# Nanobody variants against a DUF6894 domain-containing protein from Brevundimonas

Target sequence: MATYDFILSGVDAEMSLEGAASTDAEAWREAILFLSEMLREKPVREGGAFSLQIIVRNEGREICRVGASAH

Starting nanobody (VHH), numbered sequentially along the chain: EVQLVESGGGLVQPGRSLTLSCAASGFTVSENATTWYRQAPGKQRELVAFINDDFTLKADSVKGRFTISRDNAKNSIYLQMNSLRPEDTALYYCAAFVDDPDSPDGPYDYWGQGTQVTVSS

Computed backbone of the complex, before any changes:
Amino acid sequence: MATYDFILSGVDAEMSLEGAASTDAEAWREAILFLSEMLREKPVREGGAFSLQIIVRNEGREICRVGASAH
Amino acid sequence: EVQLVESGGGLVQPGRSLTLSCAASGFTVSENATTWYRQAPGKQRELVAFINDDFTLKADSVKGRFTISRDNAKNSIYLQMNSLRPEDTALYYCAAFVDDPDSPDGPYDYWGQGTQVTVSS
Repeated sequence: MATYDFILSGVDAEMSLEGAASTDAEAWREAILFLSEMLREKPVREGGAFSLQIIVRNEGREICRVGASAH
Repeated sequence: EVQLVESGGGLVQPGRSLTLSCAASGFTVSENATTWYRQAPGKQRELVAFINDDFTLKADSVKGRFTISRDNAKNSIYLQMNSLRPEDTALYYCAAFVDDPDSPDGPYDYWGQGTQVTVSS
């Protein structure tokens, strides 16, 4: 099990969160699920254009970037 | 009826600990993601901790000090807060996005009323 950083950006100030996962693939999947929750709260509620991104890192190494946008 | 009820807040000195509880009814905490938020007067709401299944996230501002956990038998979510600081002063509340398959409008956000935590030197 390893510690990952989840960096949320694209709406308000950038926010860094910490989570644990057994593999990079699990961390990637959890980032997608977390993104879906964040999309439900702000972009869906207000409508209009948006851009939201989560960057996943392990010990400084970028695992993936996941995001969603609408214009 | 979906309800979330927070408890466990209070006034404490810096360095002390509190445990917040979020009691859920109308849905199961094991099948839904749950989030603890906090909001101080005049500030934006801040995500503090997130739990979905066995996966948890916590904000860097509280890592090493706060722990989120779930008790499926009591259908409750907890936030253990250690080494409290004045900056942790806020209204803390839990939220869940509950999928109701009988609703034509889709899933709904549900929020508790919150429990006040005040950390004062």

All structures and binding outcomes are predictions from a modeled interface, not measurements.

## Trial 1: Lys58Tyr/Phe97Tyr

The predicted effect of Lys58Tyr/Phe97Tyr on binding, judged against the starting design, is a reduction. Binder position 58, in CDR2, keeps its backbone hydrogen bond with target Glu18, and position 97, in CDR3, still rests against target Arg40. These contacts do not explain the loss, and neither edit can be singled out. The start remains the working design.

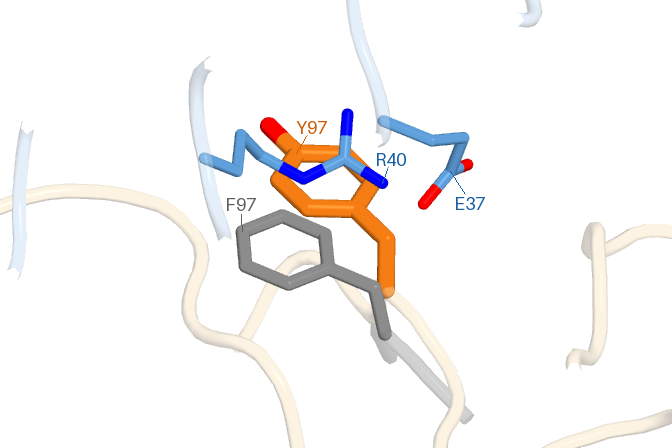
Phe97Tyr, with the old side chain in gray, the new one in orange, and target Glu37 and Arg40 in blue. These views use one predicted model apiece and draw its polar contacts as dashes; the discussion ignores those that don't recur across predictions.

## Trial 2: Phe97Trp

With Phe97Trp in place, predicted binding is about the same as for the working design. The larger indole lies against target Arg40 as the phenyl ring does, finding no new partner. Elsewhere, binder Arg45 comes near the similarly charged target Lys42. The edit is not kept.

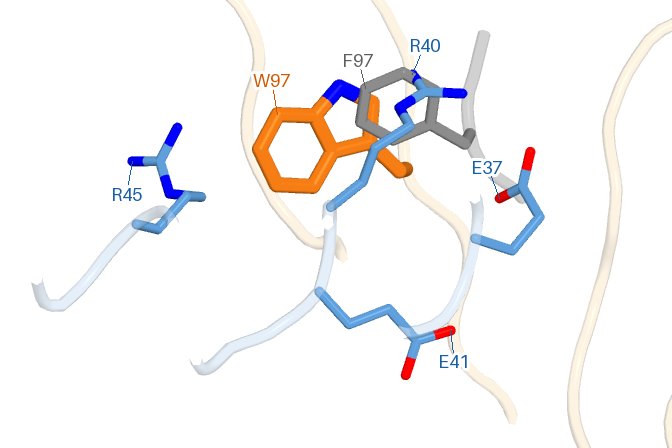
Phe97Trp with target Glu37, Arg40, Glu41 and Arg45.

## Trial 3: Asn52Pro/Phe55Lys

The variant Asn52Pro/Phe55Lys is predicted to be strongly destabilizing for binding. In the working design's CDR2, Asn52 grazes target Leu33, while Phe55 sits against target Phe6 and Glu30. The variant cannot be placed reliably on the target. Lysine removes an aromatic surface and proline restricts the loop backbone, so either could be responsible. Both are dropped.

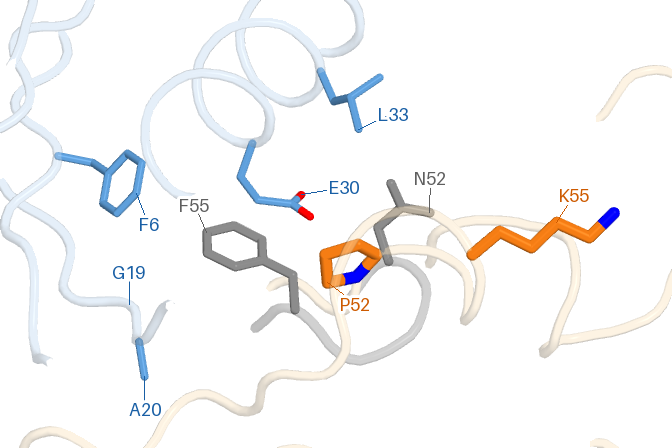
Asn52Pro/Phe55Lys laid onto the earlier design's pose, with target Phe6, Glu30 and Leu33.

## Trial 4: Lys58Glu

Lys58Glu essentially leaves predicted binding unchanged. The hydrogen bond from binder position 58 to target Glu18 joins two backbones and survives the charge reversal. This suggests that the lysine's positive charge contributes little, despite the acidic partner. The working design keeps Lys58.

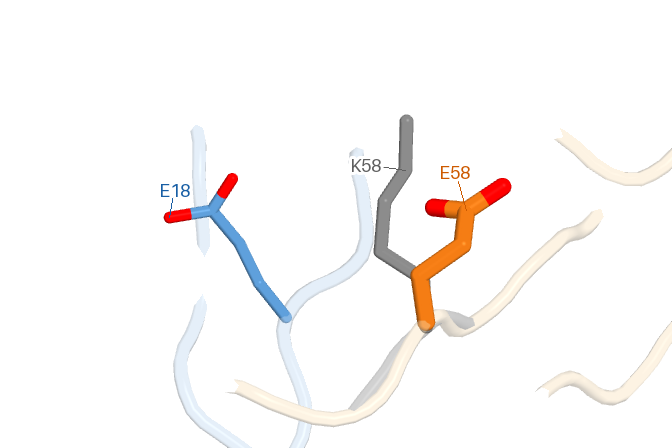
Lys58Glu with target Glu18.

## Trial 5: Leu57Phe

Judged against the working design, the effect of Leu57Phe is a large reduction in predicted binding. Leu57, in CDR2, nestles among target Phe6, Leu17 and Phe34, a hydrophobic patch where strands meet a helix. The variant has no dependable modeled arrangement. Phenylalanine is also hydrophobic, so its larger, rigid ring probably fits the space poorly. Leu57 stays.

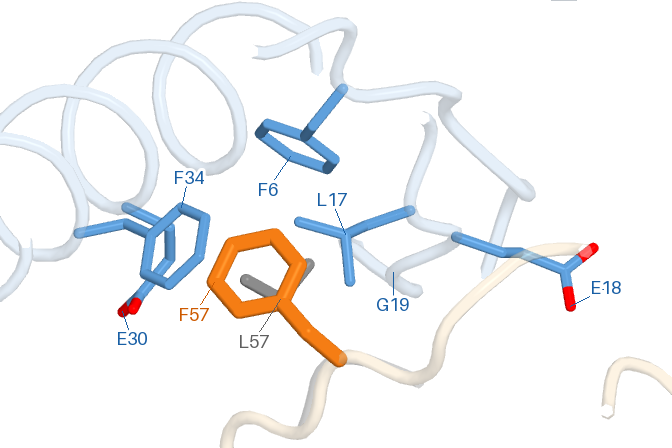
Leu57Phe with target Phe6, Leu17, Glu30 and Phe34.

## Trial 6: Leu57Ile/Phe97Tyr

With Leu57Ile/Phe97Tyr in place, binding is expected to be far weaker than for the working design. The complex becomes too uncertain to assign contacts, either at the target's hydrophobic patch or at its Arg40. Isoleucine matches leucine in size but branches nearer the backbone, which may spoil the fit, although this pair does not isolate that effect. Neither edit is retained.

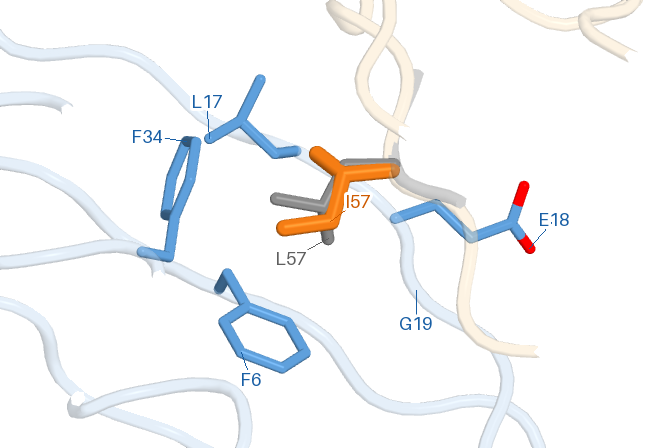
Leu57Ile with target Phe6, Leu17 and Phe34.

## Trial 7: Phe55Ala

For Phe55Ala, the computed verdict is a severe destabilization of binding. Alanine removes the CDR2 ring that meets target Phe6 and Glu30, and no trustworthy binding mode emerges. A methyl group presumably cannot replace that broad packing surface, and the working design keeps Phe55.

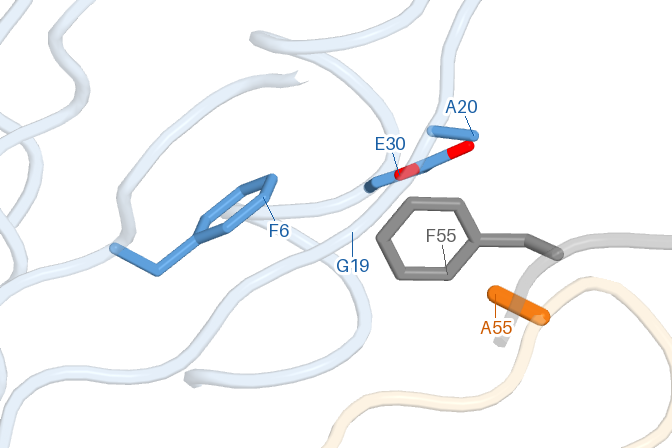
Phe55Ala with target Phe6, Gly19, Ala20 and Glu30.

## Trial 8: Phe55Tyr/Phe97Tyr

What Phe55Tyr/Phe97Tyr does is sharply reduce predicted binding. Binder Tyr55 still touches target Glu30 but loses target Phe6, while Tyr97 stays against target Arg40. A new contact between binder Gln44 and target Asp12 does not compensate. The lost aromatic pairing is a plausible cause, though the two edits are not separated here. Both are set aside.

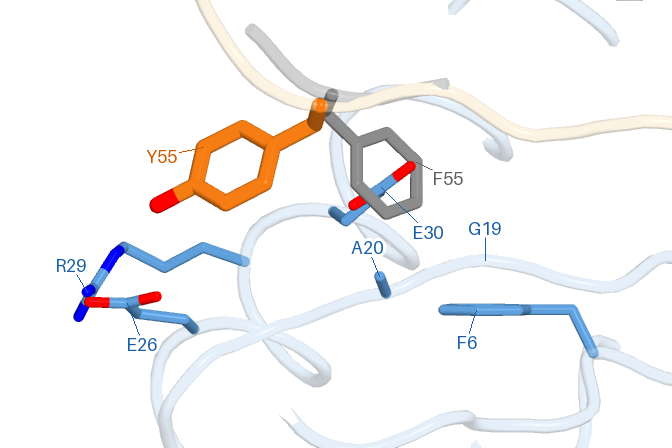
Phe55Tyr with target Phe6, Glu26, Arg29 and Glu30.

## Trial 9: Leu57Val

The modeled effect of Leu57Val, relative to the working design, is a large loss of binding. The variant's position on the target is unresolved. Valine is shorter than leucine and branched at the beta carbon, so it likely fails to fill the space among target Phe6, Leu17 and Phe34. The edit is discarded.

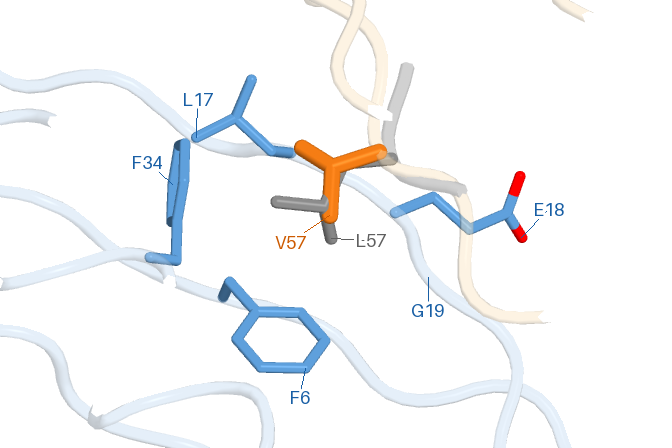
Leu57Val with target Phe6, Leu17 and Phe34.

## Trial 10: Leu57Tyr/Lys58Arg

With Leu57Tyr/Lys58Arg in CDR2, predicted binding is much weaker than for the working design. No reliable complex is obtained, so the fate of the backbone bond to target Glu18 is unknown. Arginine preserves the charge at binder position 58, whereas tyrosine brings a bulky ring to the hydrophobic patch, making it the likelier cause. Neither is carried forward.

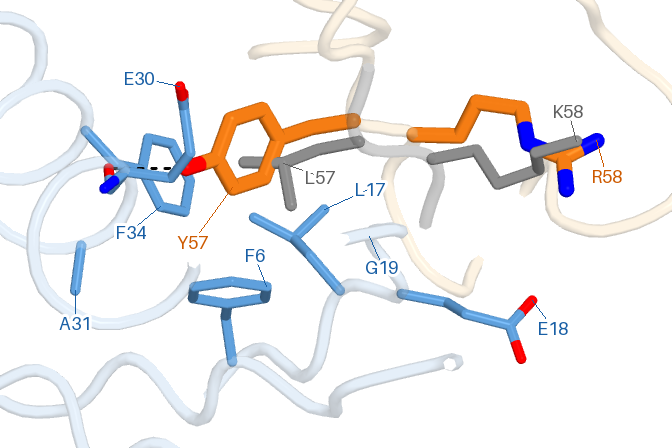
Leu57Tyr/Lys58Arg with target Phe6, Leu17, Glu18 and Phe34.

## Trial 11: Phe55Tyr

As a single edit, Phe55Tyr is predicted to be strongly destabilizing for binding. The binder's ring now meets target Glu30 and Leu33 in place of Phe6 and Glu30. The added hydroxyl may be hard to accommodate, displacing the ring from target Phe6. This edit alone could account for the loss in trial 8, and it is not kept.

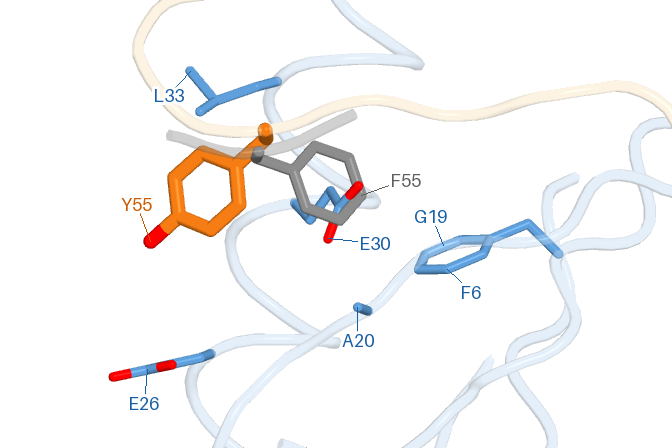
Phe55Tyr with target Phe6, Glu30 and Leu33.

## Trial 12: Leu57Tyr

On its own, Leu57Tyr greatly reduces predicted binding. Leucine's contacts with target Phe6, Leu17 and Phe34 give way to a complex that cannot be modeled with confidence, so the loss in trial 10 need not involve Lys58Arg. The variants at binder position 57 together suggest that the patch selects for leucine's shape as well as its hydrophobicity. Leu57 is retained.

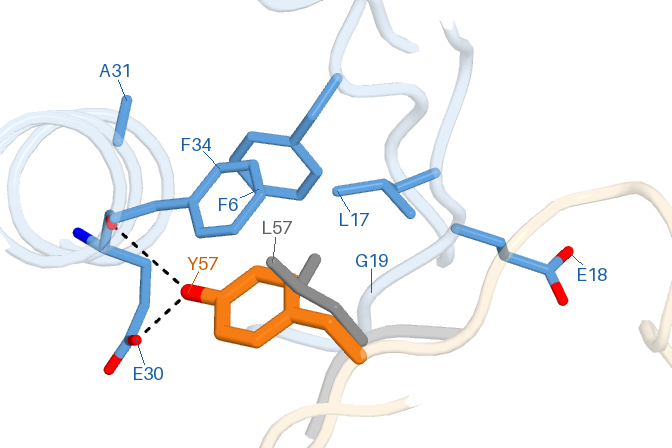
Leu57Tyr with target Phe6, Leu17, Ala31 and Phe34.

## Trial 13: Phe97Asp

The effect of Phe97Asp on predicted binding, judged against the working design, is neutral. This CDR3 residue gives up its contact with target Arg40 and places a negative charge near target Glu37. Both changes look unfavorable, so the contacts do not explain the tolerance, though the phenyl ring may simply contribute little. The edit is not adopted.

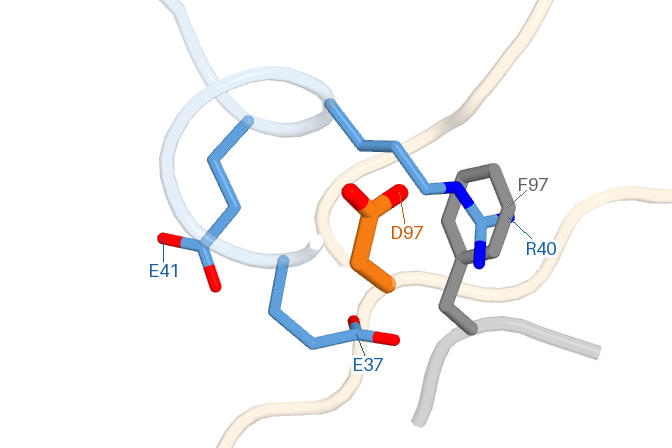
Phe97Asp with target Glu37, Arg40 and Glu41.

## Trial 14: Lys58Leu

With Lys58Leu in place, predicted binding is stronger than for the working design. The backbone hydrogen bond to target Glu18 persists and no new contact appears, leaving the gain unexplained. Removal of the positive charge is unlikely to be enough, since glutamate is neutral in effect here. Leucine might instead steady the local CDR2 backbone. Lys58Leu enters the working design.

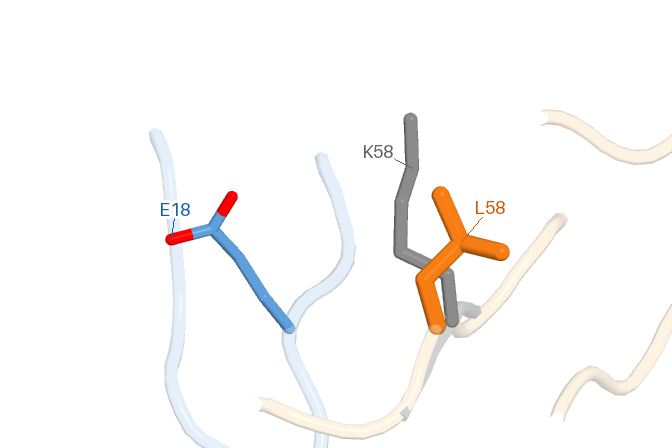
Lys58Leu with target Glu18.

## Trial 15: Asn52Arg

The computed verdict on Asn52Arg, added to the Leu58 design, is that it stabilizes binding. Where Asn52 only brushes target Leu33, Arg52 lies against it and forms a salt bridge with target Glu30. Arginine's long aliphatic stem and charged tip appear to suit this stretch of helix, where a hydrophobic residue neighbors an acidic one. The edit is carried forward.

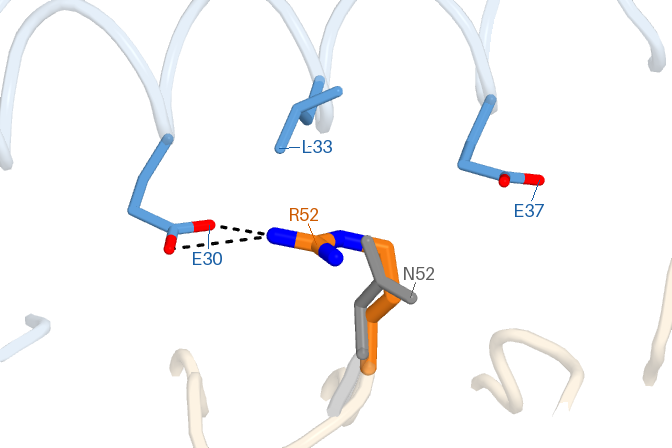
Asn52Arg with target Glu30, Leu33 and Glu37.

## Trial 16: Phe97Tyr/Asp109Val

What Phe97Tyr/Asp109Val does is boost predicted binding over the working design. In that design's CDR3, Phe97 touches target Arg40 and Glu41, and Asp109 lies against Glu41, bringing two negative charges together. Tyr97 keeps both of the ring's contacts, reaches target Glu37 and Met38, and hydrogen bonds to Glu41. Val109 meets target Arg40 and Glu41 without the charge conflict.

Elsewhere, binder Tyr37 gains packing with target Glu41 and binder Phe50 with target Met38, while binder Asp60 approaches the similarly charged target Glu18. Relief of repulsion at Glu41 and the new hydrogen bond may both help, but neither edit is tested alone. Both are kept.

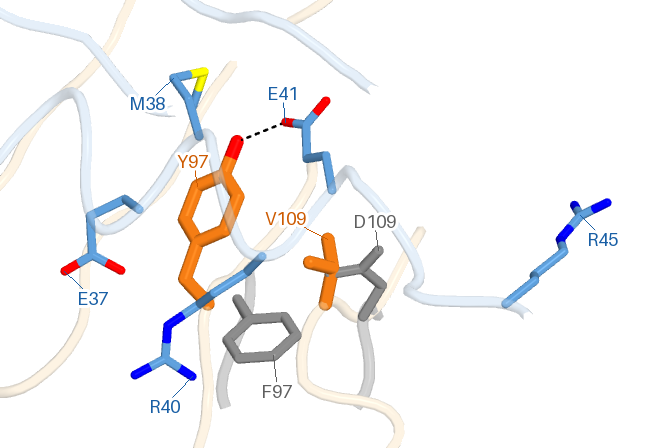
Phe97Tyr/Asp109Val with target Glu37, Met38, Arg40 and Glu41.

## Asn52Arg/Lys58Leu/Phe97Tyr/Asp109Val

The best design overall carries these four edits. It is predicted to bind far better than the start, and its interface is modeled with confidence.

Final sequence: EVQLVESGGGLVQPGRSLTLSCAASGFTVSENATTWYRQAPGKQRELVAFIRDDFTLLADSVKGRFTISRDNAKNSIYLQMNSLRPEDTALYYCAAYVDDPDSPDGPYVYWGQGTQVTVSS

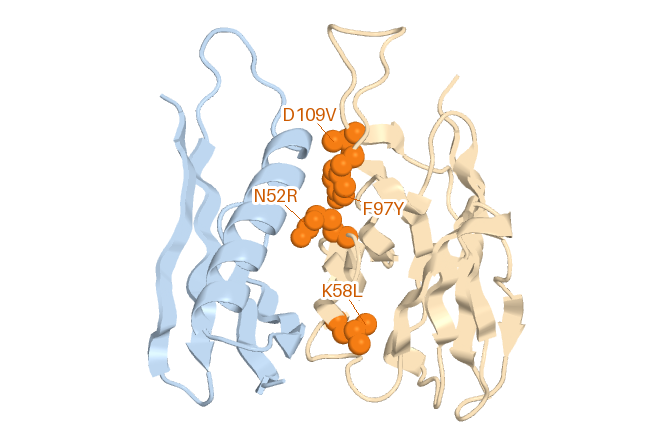
The whole final complex, with the target in pale blue, the binder in pale orange, and side chains that differ from the start as orange spheres.

The predictions favor a closely fitted hydrophobic center, with binder Phe55 against target Phe6 and Glu30, and binder Leu57 among target Phe6, Leu17 and Phe34. Binder Leu47 and Phe50 extend this packing around target Phe34.

Along the target's strand, binder positions 58 and 60 make backbone hydrogen bonds to Glu18 and Ser16, respectively, and binder Lys63 forms a salt bridge with Glu18. Leucine is the preferred residue among those tried at 58.

Along the target's helix, the models favor arginine at binder position 52. It still contacts target Leu33 in the final complex, although its salt bridge to Glu30 is no longer seen. Target Glu41 takes hydrogen bonds from binder Tyr37 and Tyr97 and a salt bridge from binder Arg45, with the uncharged Val109 alongside, while target Arg40 pairs with binder Asp99. Position 97 tolerates quite different side chains, and tyrosine there is favored in combination with Val109.

The predictions argue most strongly against removing the ring at binder position 55 or adding a hydroxyl to it, and against aromatic or beta-branched residues at 57. More tentatively, they disfavor an acidic side chain at binder position 109, next to target Glu41.